Notebook: an antibody Fv against a Streptomycetaceae acyl carrier protein

The target is an acyl carrier protein from Streptomycetaceae, a small helical protein of the family that carries growing acyl chains. The binder is an antibody Fv, one heavy and one light variable domain. Every structure here is a computed model, and every verdict on binding is inferred from such models; nothing has been measured at the bench.

Target: MDEEIRQVIAGAPKLRDIVPGLPADADLWDAGMDSVTSVQMMLLLEDHYGVEFPQAVLTRETFTSIRSIGSALAPLLDEQRATPR
Starting design, heavy and light chains: VH: EVQLVESGGGLVQPGGSLRLSCVASGLTFKRHTMSWVRQAPGKGLEWVSAISRRGRYTYYSDSVKGRFTISRDSSMNTLYLQMDSLRVEDTAVYFCAREERILPRGGGPYGKIIEYWGQGTLVTVSS VL: QSVVTQPPSVSAAPGQKVTISCSGGSFNFGNYVVSWYQQLPGTAPKLLIYDKNNSESGIPDRFSGSKSGTSATLDITGLQTGDEADYYCGTYDGSSSSFVFGGGTKLTVL

The two are predicted to dock like this:
């Protein structure tokens, strides 16, 4: 999942040059993500996976790293398989 | 430029129903949570309901739960509020609004804001 | 009950400074953004500012905000008669997944 997330968020222009060498647990904000780019990243992830992040997961911890994004996506993807369509 | 235009307000009897519409112009309707905020005459603002950009999540204030239904149609850039079992206390100007998600940056504040507002449509519930 | 409190009214002369407070009482703002809305008479509300940054092009620098724990403030300097309006603070309430406005403050410029 980490590699798939990496490819998706690289679609945001400011992350494209940062993400290829970035460890999955590295802090995205320390690596140069800003608030505009974070919204772009969230939209790309939602569109790619066909999910929406509920307001309750909109925290620093969730969007800190590629790995923490994956941890937040996993239960949403499980819900999607349980309620397809 | 974002514009939000509400319609569908009017006079309705208690127990009646009314459907509000809000047409959004601009490139970004589908990228945003949309909401309804109301203001009773001479009173403050009350957030009523919101719907996520893809429609998966809907949220309601306790004052309208079970009576109001929010929905959206991305192909028509339109937000709806179906209001059933209307009460006199639902009398208000109803504003369509576009929310923005605010993500944390370095431990800074986060949450959401109400970025753009329509001009409102008046709903009067009276015998 | 979570009630966000504002003074019902404030007033000052043209050119002066006012501060409008927004207090959570039992509501804790936590790390949530506090935003401020201006409603001129007979018009829809407008987003004025959130956090310390101006959010919209055209908002004068004389509007500024701050937040500390369970309170937030809007400062308006160099008051003009066109600033007469109702002002609302607002914030996300994570406990109910809702948005909460303060009760509003009527600013009169005398």
């Amino acid at each position: 999942m980490d590699e798939e997330i990496r490819q998706v968020i690289a679609g945001a222009p400011k992350l494209r040059d940062i993400v290829p060498g970035l460890p999955a647990d590295a802090d995205l904000w320390d690596a140069g993500m800003d608030s505009v780019t974070s919204v772009q990243m969230m939209l790309l992830l939602e569109d790619h996976y066909g999910v929406e992040f509920p307001q309750a997961v909109l925290t620093r911890e969730t969007f800190t790293s590629i790995r923490s994004i994956g941890s937040a996506l996993a239960p949403l993807l499980d819900e999607q398989r349980a309620t397809p369509r | 430029e974002v514009q939000l235009v509400e319609s569908g307000g009017g006079l309705v009897q208690p127990g009646g129903s009314l459907r509000l519409s809000c047409v959004a112009s601009g490139l970004t309707f589908k990228r945003h949570t949309m909401s309804w905020v109301r203001q009773a005459p001479g009173k403050g603002l009350e957030w009523v309901s919101a719907i996520s950009r893809r429609g998966r999540y809907t949220y309601y204030s306790d004052s309208v739960k079970g009576r109001f239904t929010i929905s959206r149609d991305s192909s028509m850039n339109t937000l709806y509020l179906q209001m059933d079992s209307l009460r006199v206390e639902d009398t208000a100007v109803y504003f369509c609004a576009r929310e923005e998600r605010i993500l944390p940056r370095g431990g800074g504040p986060y949450g959401k804001i109400i970025e753009y507002w329509g001009q409102g449509t008046l709903v009067t519930v009276s015998s | 009950q979570s009630v966000v409190t504002q003074p019902p009214s404030v007033s000052a002369a043209p050119g002066q400074k006012v501060t409008i407070s927004c207090s959570g009482g039992s509501f804790n703002f936590g790390n949530y953004v506090v935003s401020w809305y201006q409603q001129l008479p007979g018009t829809a509300p407008k987003l004025l500012i959130y956090d310390k940054n101006n959010s919209e092009s055209g908002i004068p620098d004389r509007f500024s905000g701050s937040k500390s724990g369970t309170s937030a403030t809007l400062d308006i300097t160099g008051l003009q008669t066109g600033d007469e309006a109702d002002y609302y603070c607002g914030t996300y309430d994570g406990s109910s997944s809702s948005f909460v406005f303060g009760g509003g403050t009527k600013l009169t410029v005398l």

Residues are numbered sequentially along each chain. The starting design sits mostly on its heavy chain. In CDR-H2, heavy R53 and R54 form salt bridges with the target's acids, R53 with E46 and D47, R54 with D47. Heavy R56 pairs with E79, and heavy S52 hydrogen-bonds to E52. In CDR-H3, heavy R101 lies on M42 and L58 and pairs with E46, heavy L103 fills a greasy patch of S38, M42, L58 and F63, and heavy Y110 covers L58 and T59. The light chain adds Y92, which rests on Q55.

1. The first mutant carries heavy R53K and R54M, both in CDR-H2. R53 touches the target's L43 and pairs with E46 and D47; R54 pairs with D47 and lies on E52. Both also hydrogen-bond to E52 through their backbones. As a variant of the working design, R53K with R54M is predicted to be a much weaker binder of the target, so neither swap is kept. The model gives no trustworthy placement for either new side chain, so the contacts can't say why. Methionine does give up the charge that faced D47.

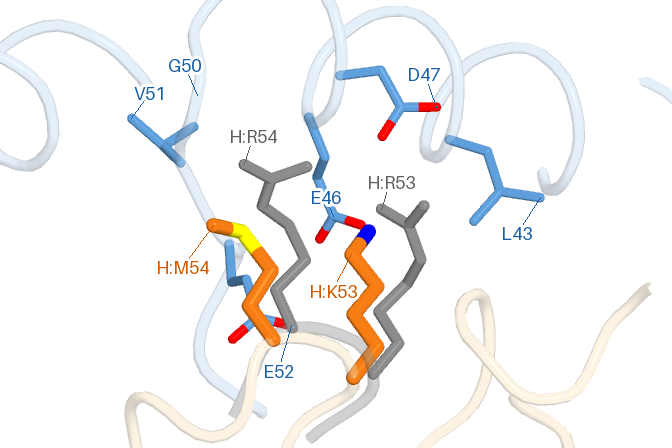
Heavy R53K and R54M laid onto the earlier design's pose, with the old side chains gray, the new ones orange, and target residues L43, E46, D47, G50, V51 and E52 blue. Each close-up shows one of several predicted models, with close polar atoms joined by dashes; some don't hold up in repeat predictions, and the text doesn't count them.

2. Next come heavy R56Y in CDR-H2 and heavy R101W in CDR-H3. R56 lies on the target's E52, bonds to it through its backbone, and pairs with E79. R101 covers M42 and L58 and pairs with E46. Honestly, the R56Y and R101W mutant looks like a big step backward in the predictions, and the working design stands. Again neither residue can be placed reliably. Tryptophan is the bulkiest side chain, and it may simply not fit where R101 lay.

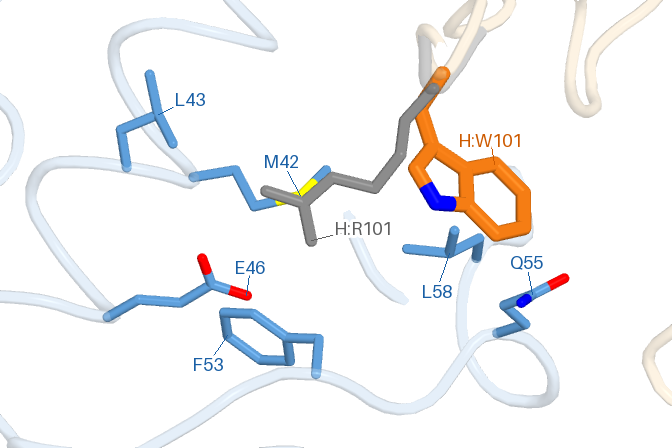
Heavy R101W laid onto the earlier design's pose, near target residues M42, L43, E46, F53, Q55 and L58.

3. This mutant pairs heavy R54N with heavy R105S. R54 holds the target's D47 and E52 as before, while R105, in CDR-H3, lies against W29. R54N and R105S in the binder, when compared with the working design, produce much looser predicted binding, and both are dropped. The new residues have no dependable position. A likely factor is that asparagine offers neither arginine's charge for D47 nor much greasy surface in exchange.

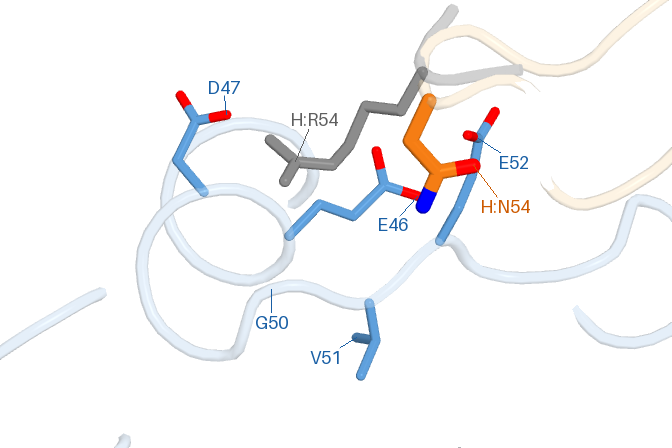
Heavy R54N, near target residues E46, D47, G50, V51 and E52.

4. Here the swaps are neighbors in CDR-H3: heavy P109S and heavy Y110F. P109 has no steady contact with the target; Y110 lies on L58 and T59. The target bound by the P109S and Y110F variant is predicted to associate far more readily than with the working design, and both swaps carry forward. F110 now reaches W29, S38, M42, L58 and T59, and its backbone bonds to Q55 and to the backbone of L58. S109 only grazes the target. Heavy L103 gives up S38, M42 and L58 but gains a backbone hydrogen bond to S35, and the backbones of heavy G108 and the target's R60 now bond. Losing a polar hydroxyl probably suits this greasy pocket, though P109S may share the credit.

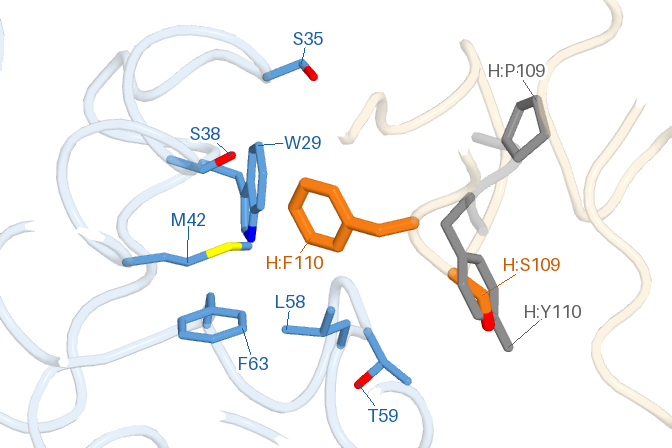
Heavy Y110F and P109S, near target residues W29, S35, S38, M42, L58, T59 and F63.

5. Now heavy R54A and heavy L103N. In the working design R54 pairs with the target's D47, lies on G50 and E52, and bonds to E52 through its backbone; L103 rests on W29 and R60 and bonds to S35 through its backbone. When R54A and L103N are applied, contact with the target should weaken badly, and the working design is unchanged. Neither new side chain is placed with confidence. Alanine has no charge for D47, and asparagine is a polar stand-in for a greasy leucine beside W29; either loss could matter.

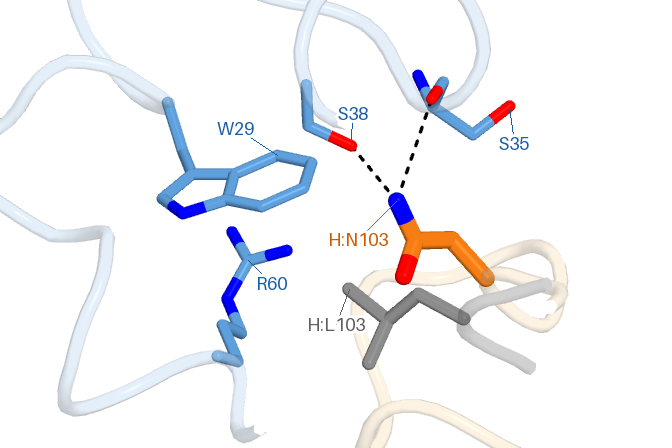
Heavy L103N, near target residues W29, S35, S38 and R60.

6. Heavy G55Y and heavy L103Q follow. G55, in CDR-H2, makes a backbone hydrogen bond to the target's E52; L103 sits as before on W29 and R60. As a variant of the working design, G55Y with L103Q is modelled as a much weaker binder, and it is set aside. Y55 only skims E52. Q103 keeps W29 and the backbone bond to S35 and adds a hydrogen bond to S38, but contacts are lost elsewhere, including heavy R31 on L43 and the G108 backbone bond to R60. A polar amide is probably a poor trade for leucine against W29.

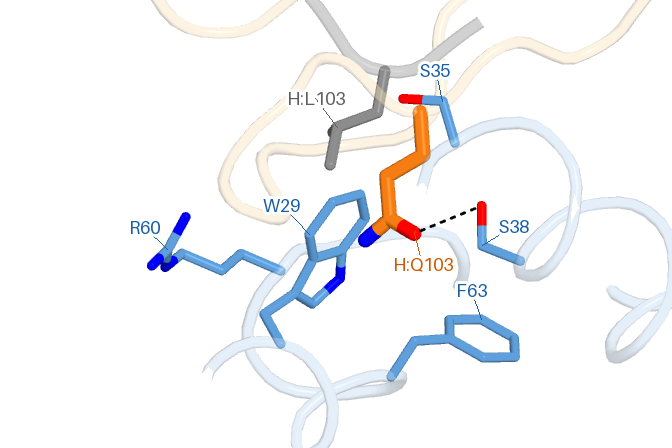
Heavy L103Q, near target residues W29, S35, S38, R60 and F63.

7. This mutant combines heavy R54K and heavy F110M. R54 still works on D47, G50 and E52, and F110 spans the target's W29, S38, M42, L58 and T59. Honestly, the R54K and F110M mutant looks like a big step backward on the computed evidence; neither swap stays. K54 keeps the salt bridge to D47 and the contacts with E52. M110 keeps only M42, L58 and the backbone bond to L58, losing the one to Q55. That points to position 110, where methionine lacks the flat aromatic ring, though the pair isn't separated.

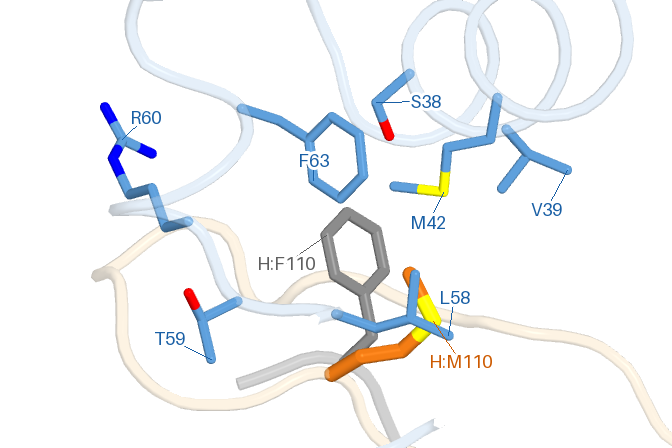
Heavy F110M, near target residues S38, V39, M42, L58, T59, R60 and F63.

8. Next, heavy R54F and heavy G107F. R54 has its usual acidic partners, and G107, in CDR-H3, just brushes the target's R60. R54F and G107F in the binder, when compared with the working design, produce much looser predicted binding, and both are discarded. The whole pose shifts. F107 takes over W29, S38, M42, L58, T59 and F63, much of it ground that F110 held, while F54 keeps only G50. Heavy R31 and R53 come off L43, and S52 loses its bond to E52. The large ring at 107 likely forces the move.

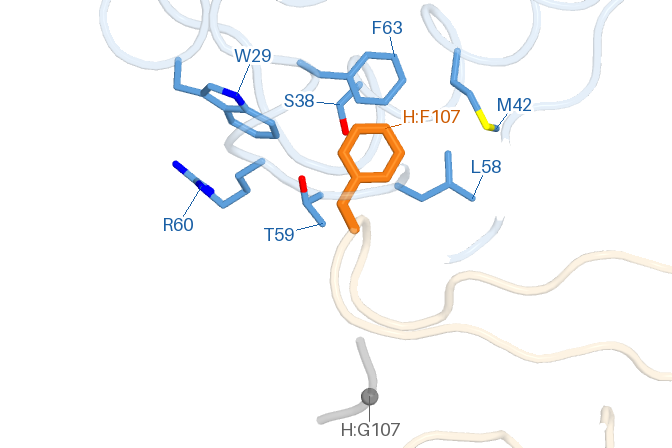
Heavy G107F with the old binder laid onto the new pose, near target residues W29, S38, M42, L58, T59, R60 and F63.

9. Three swaps come together: heavy Y57L, R101L and G107E. Y57 lies on the target's E52 and P54, and its side chain bonds to the backbone of E52. R101 covers M42 and L58 and pairs with E46, and G107 brushes R60. The target bound by this triple variant is predicted to associate far less readily than with the working design, which stays as it is. L57 keeps its packing but not its bond, L101 keeps only M42, and E107 still just brushes R60. Heavy F110 also loses its backbone bond to Q55. Leucine at 101 gives up both the charge and the reach to L58, a plausible part of the loss.

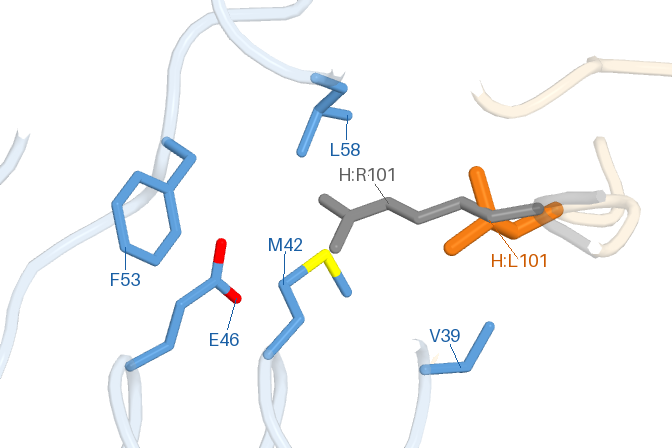
Heavy R101L, near target residues V39, M42, E46, F53 and L58.

10. Heavy R54F returns, now with heavy I102V. R54 contacts D47, G50 and E52; I102, in CDR-H3, lightly touches the target's S35. When R54F and I102V are applied, contact with the target should weaken, by a plain margin, and neither is adopted. F54 settles on E46, G50, V51 and E52 and keeps its backbone bond to E52, while V102 loses the target. Heavy R31 lets go of L43, and G55 loses its bond to E52. These changes don't clearly explain the result.

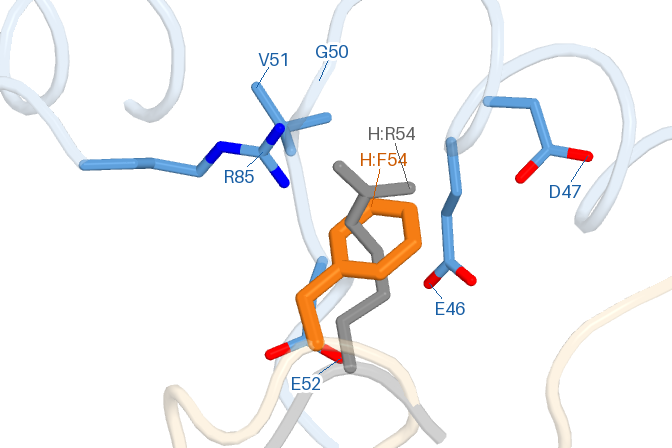
Heavy R54F, near target residues E46, D47, G50, V51, E52 and R85.

11. Heavy R54F appears once more, with heavy G108K and light Y92F. R54 holds D47, G50 and E52, heavy G108 shares a backbone-to-backbone bond with the target's R60, and light Y92 rests on Q55. As a variant of the working design, this triple is predicted to be a stronger binder, plainly so, and all three swaps carry forward. F54 lies on E52 and keeps its backbone bond there, K108 keeps the bond to R60, and light F92 still covers Q55. Salt bridges to D47 and E79 are gone, so the contacts don't explain the gain, and no one swap can claim it.

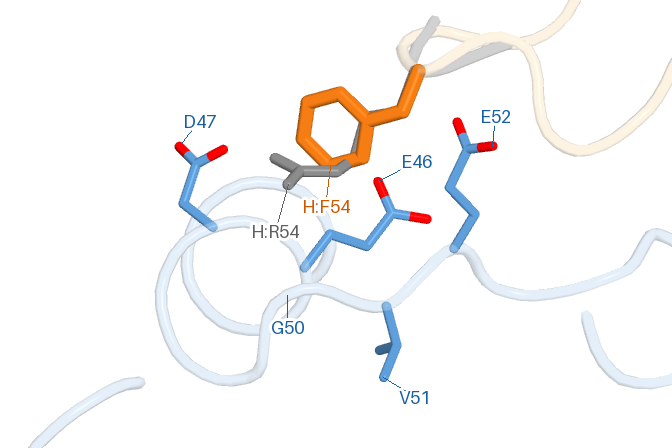
Heavy R54F, near target residues E46, D47, G50, V51 and E52.

12. The next mutant has heavy F54L and heavy R101Y. F54 lies on the target's E52; R101 covers M42 and L58 and pairs with E46. Honestly, the F54L and R101Y mutant looks like a step backward, as modelled, and the working design holds. L54 repeats F54's contacts. Y101 touches V39, M42 and L58 but has no salt bridge. Heavy F110 drops W29 and M42 and picks up F63, and that looser hold on the greasy pocket may be the cost.

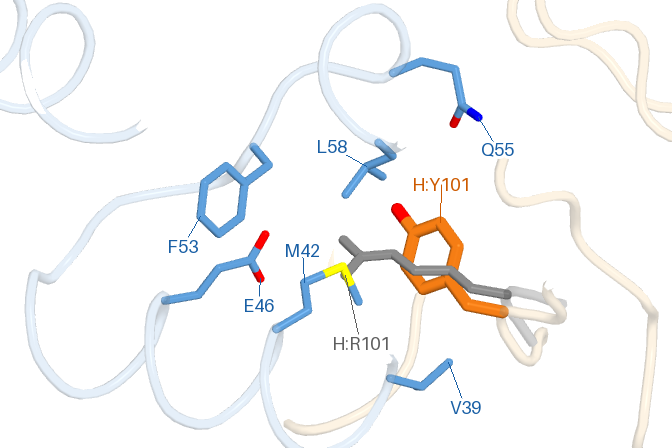
Heavy R101Y, near target residues V39, M42, E46, F53, Q55 and L58.

13. Four heavy swaps at once: R31F in CDR-H1, R53Y and R56N in CDR-H2, and R101T in CDR-H3. R31 rests on the target's L43, R53 pairs with E46 and D47, R56 lies on E52, and R101 has M42, L58 and E46. R31F, R53Y, R56N and R101T, when compared with the working design, produce much looser predicted binding, and none is retained. F31 reaches L43 and D47, and N56 adds a hydrogen bond to E52. But Y53 keeps only its backbone bond to E52, and T101 keeps only M42. Removing so much positive charge from beside acids is the likeliest trouble.

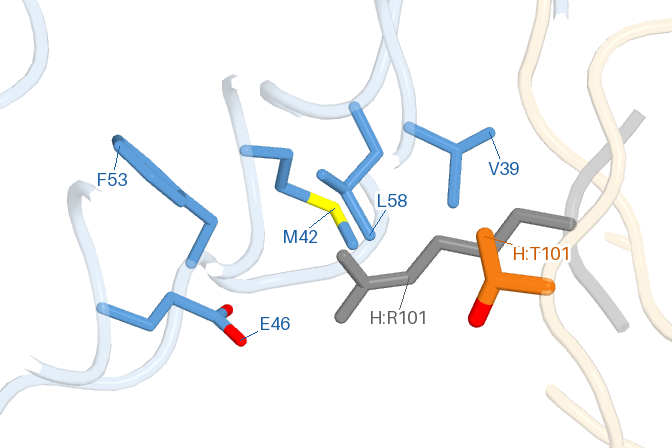
Heavy R101T, near target residues V39, M42, E46, F53 and L58.

14. Two small swaps: heavy G55S in CDR-H2 and heavy E100T in CDR-H3. G55 barely meets the target's E52, and E100 barely meets V39. The target bound by the G55S and E100T variant is expected to associate less readily than with the working design, so both are left out. S55 still grazes E52, T100 has no steady contact, and heavy R31 comes off L43. That is too little to account for the drop.

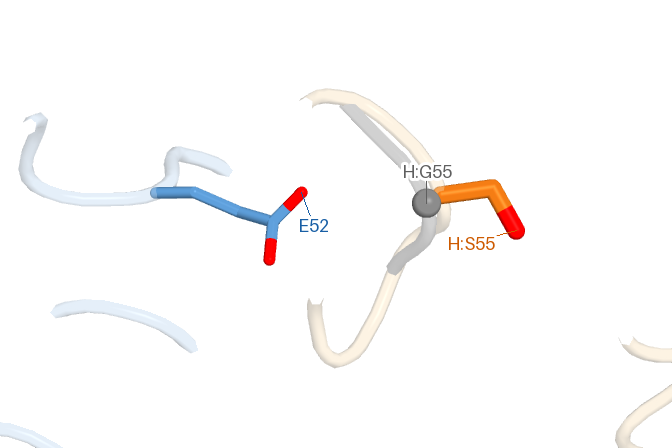
Heavy G55S, near target residue E52.

15. Another four in the heavy chain: R56L, Y57E, R101Y and G111S. R56 lies on E52 and bonds to it through its backbone; Y57 lies on E52 and P54 and bonds to the backbone of E52; R101 has M42, L58 and its salt bridge to E46; G111 has no steady contact. When all four are applied, contact with the target should strengthen, by a plain margin, and all four join the working design. L56 stays on E52, E57 only grazes it, Y101 keeps M42 and L58, and S111 touches nothing steadily. Heavy F54 adds G50 and V51, and F110 adds V39 while losing W29. The extra greasy contact may help, but the four aren't separated.

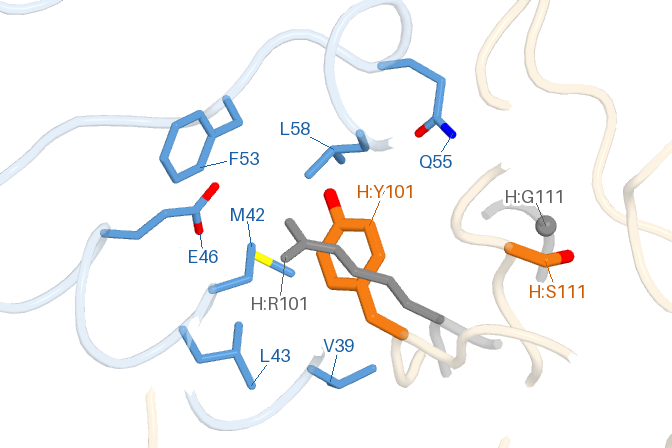
Heavy R101Y and G111S, near target residues V39, M42, L43, E46, F53, Q55 and L58.

16. This mutant has heavy F54D, Y101R and F110Y with light G94I. F54 covers the target's E46, G50, V51 and E52, Y101 covers M42 and L58, F110 fills the pocket from S38 to F63, and light G94 skims Q55. As a variant of the working design, it is predicted to be a much weaker binder, and nothing is carried over. R101 regains E46 but loses L58. Y110 keeps F110's contacts and adds a hydrogen bond to S38, and I94 still skims Q55. D54 puts a negative charge close to E52, and that repulsion is the likeliest fault.

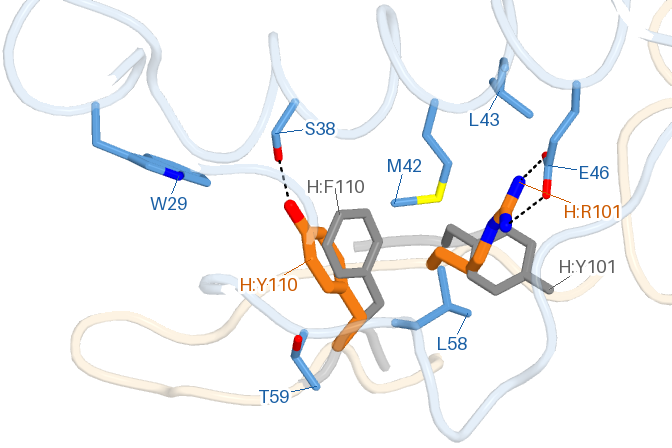
Heavy F110Y and Y101R, near target residues W29, S38, M42, L43, E46, L58 and T59.

17. Heavy S52N, L56F, Y101F and L103Y come next. S52 hydrogen-bonds to the target's E52, L56 lies on E52, Y101 covers M42 and L58, and L103 lies on W29 with a backbone bond to S35. Honestly, this four-swap mutant looks like a step backward in the models, and the working design is untouched. The new side chains all keep their neighbors: N52 still bonds to E52, F56 adds R85, F101 matches Y101, and Y103 adds S35. But heavy F54 loses G50 and E52, including its backbone bond, which probably outweighs those additions.

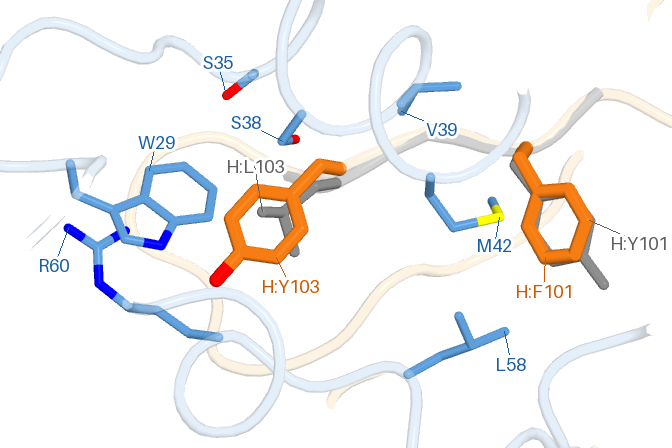
Heavy L103Y and Y101F, near target residues W29, S35, S38, V39, M42, L58 and R60.

18. Heavy L103D and G106S are joined by light F92Y. L103 lies on the target's W29 and bonds to S35 through its backbone, heavy G106 brushes R60, and light F92 rests on Q55. L103D, G106S and light F92Y in the binder, when compared with the working design, produce looser predicted binding, and all three are refused. D103 hydrogen-bonds to S35 but leaves W29, S106 loses R60, and light Y92 still covers Q55. A charged acid is a poor substitute for leucine beside a tryptophan, a likely part of the loss.

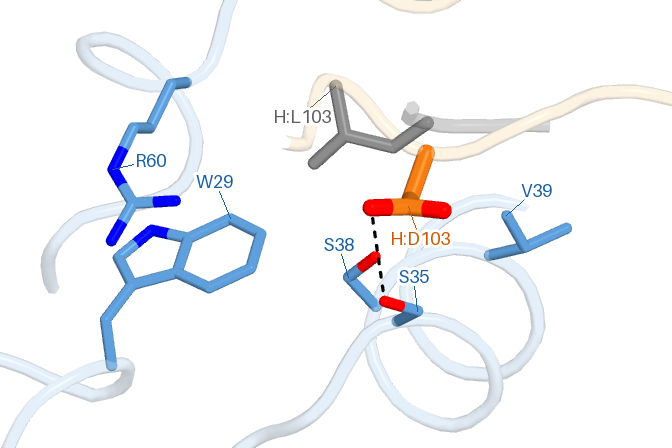
Heavy L103D, near target residues W29, S35, S38, V39 and R60.

The best design overall is therefore the working design as it stood after mutant 15, predicted to bind far better than the start. It carries heavy R54F, R56L, Y57E, R101Y, G108K, P109S, Y110F and G111S, and light Y92F.

Final design, heavy and light chains: VH: EVQLVESGGGLVQPGGSLRLSCVASGLTFKRHTMSWVRQAPGKGLEWVSAISRFGLETYYSDSVKGRFTISRDSSMNTLYLQMDSLRVEDTAVYFCAREEYILPRGGKSFSKIIEYWGQGTLVTVSS VL: QSVVTQPPSVSAAPGQKVTISCSGGSFNFGNYVVSWYQQLPGTAPKLLIYDKNNSESGIPDRFSGSKSGTSATLDITGLQTGDEADYYCGTFDGSSSSFVFGGGTKLTVL

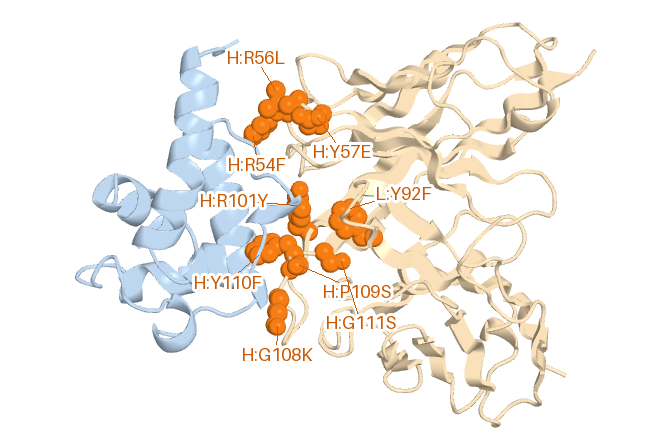
The whole final complex, with the target pale blue, the binder pale orange, and the side chains that differ from the start shown as orange spheres.

What this target wants, as far as the predictions go, is a greasy, aromatic core with positive charge at its acidic edge. Heavy 110 is the center: phenylalanine fills the pocket of S38, V39, M42, L58, T59 and F63, and mutants with methionine or tyrosine there fare much worse, though always alongside other swaps. Heavy 103 favors leucine against W29; asparagine, glutamine, aspartate and tyrosine all sit in losing mutants. Heavy 101 favors a side chain that spans M42 and L58. Tyrosine does so in the final design, while leucine and threonine, which lose L58, appear in much weaker mutants.

At the acidic edge, heavy R53 is worth keeping for E46 and D47, since the mutants with lysine or tyrosine there fall far behind. Heavy 54 is subtler. Phenylalanine is in the best design, yet it also appears in two losing mutants, so its value seems to depend on its company. The small, polar or acidic replacements tried there all come out much weaker. Heavy 56 can be leucine over E52, and light 92 needs only an aromatic ring on Q55.

The predictions also advise against bulk at heavy G107, and give no encouragement for replacing heavy G55. They disfavor an acid facing E52 from position 54, although glutamate at 57, which only grazes E52, is tolerated. Most swaps were tested in groups, so these are leanings to test one at a time.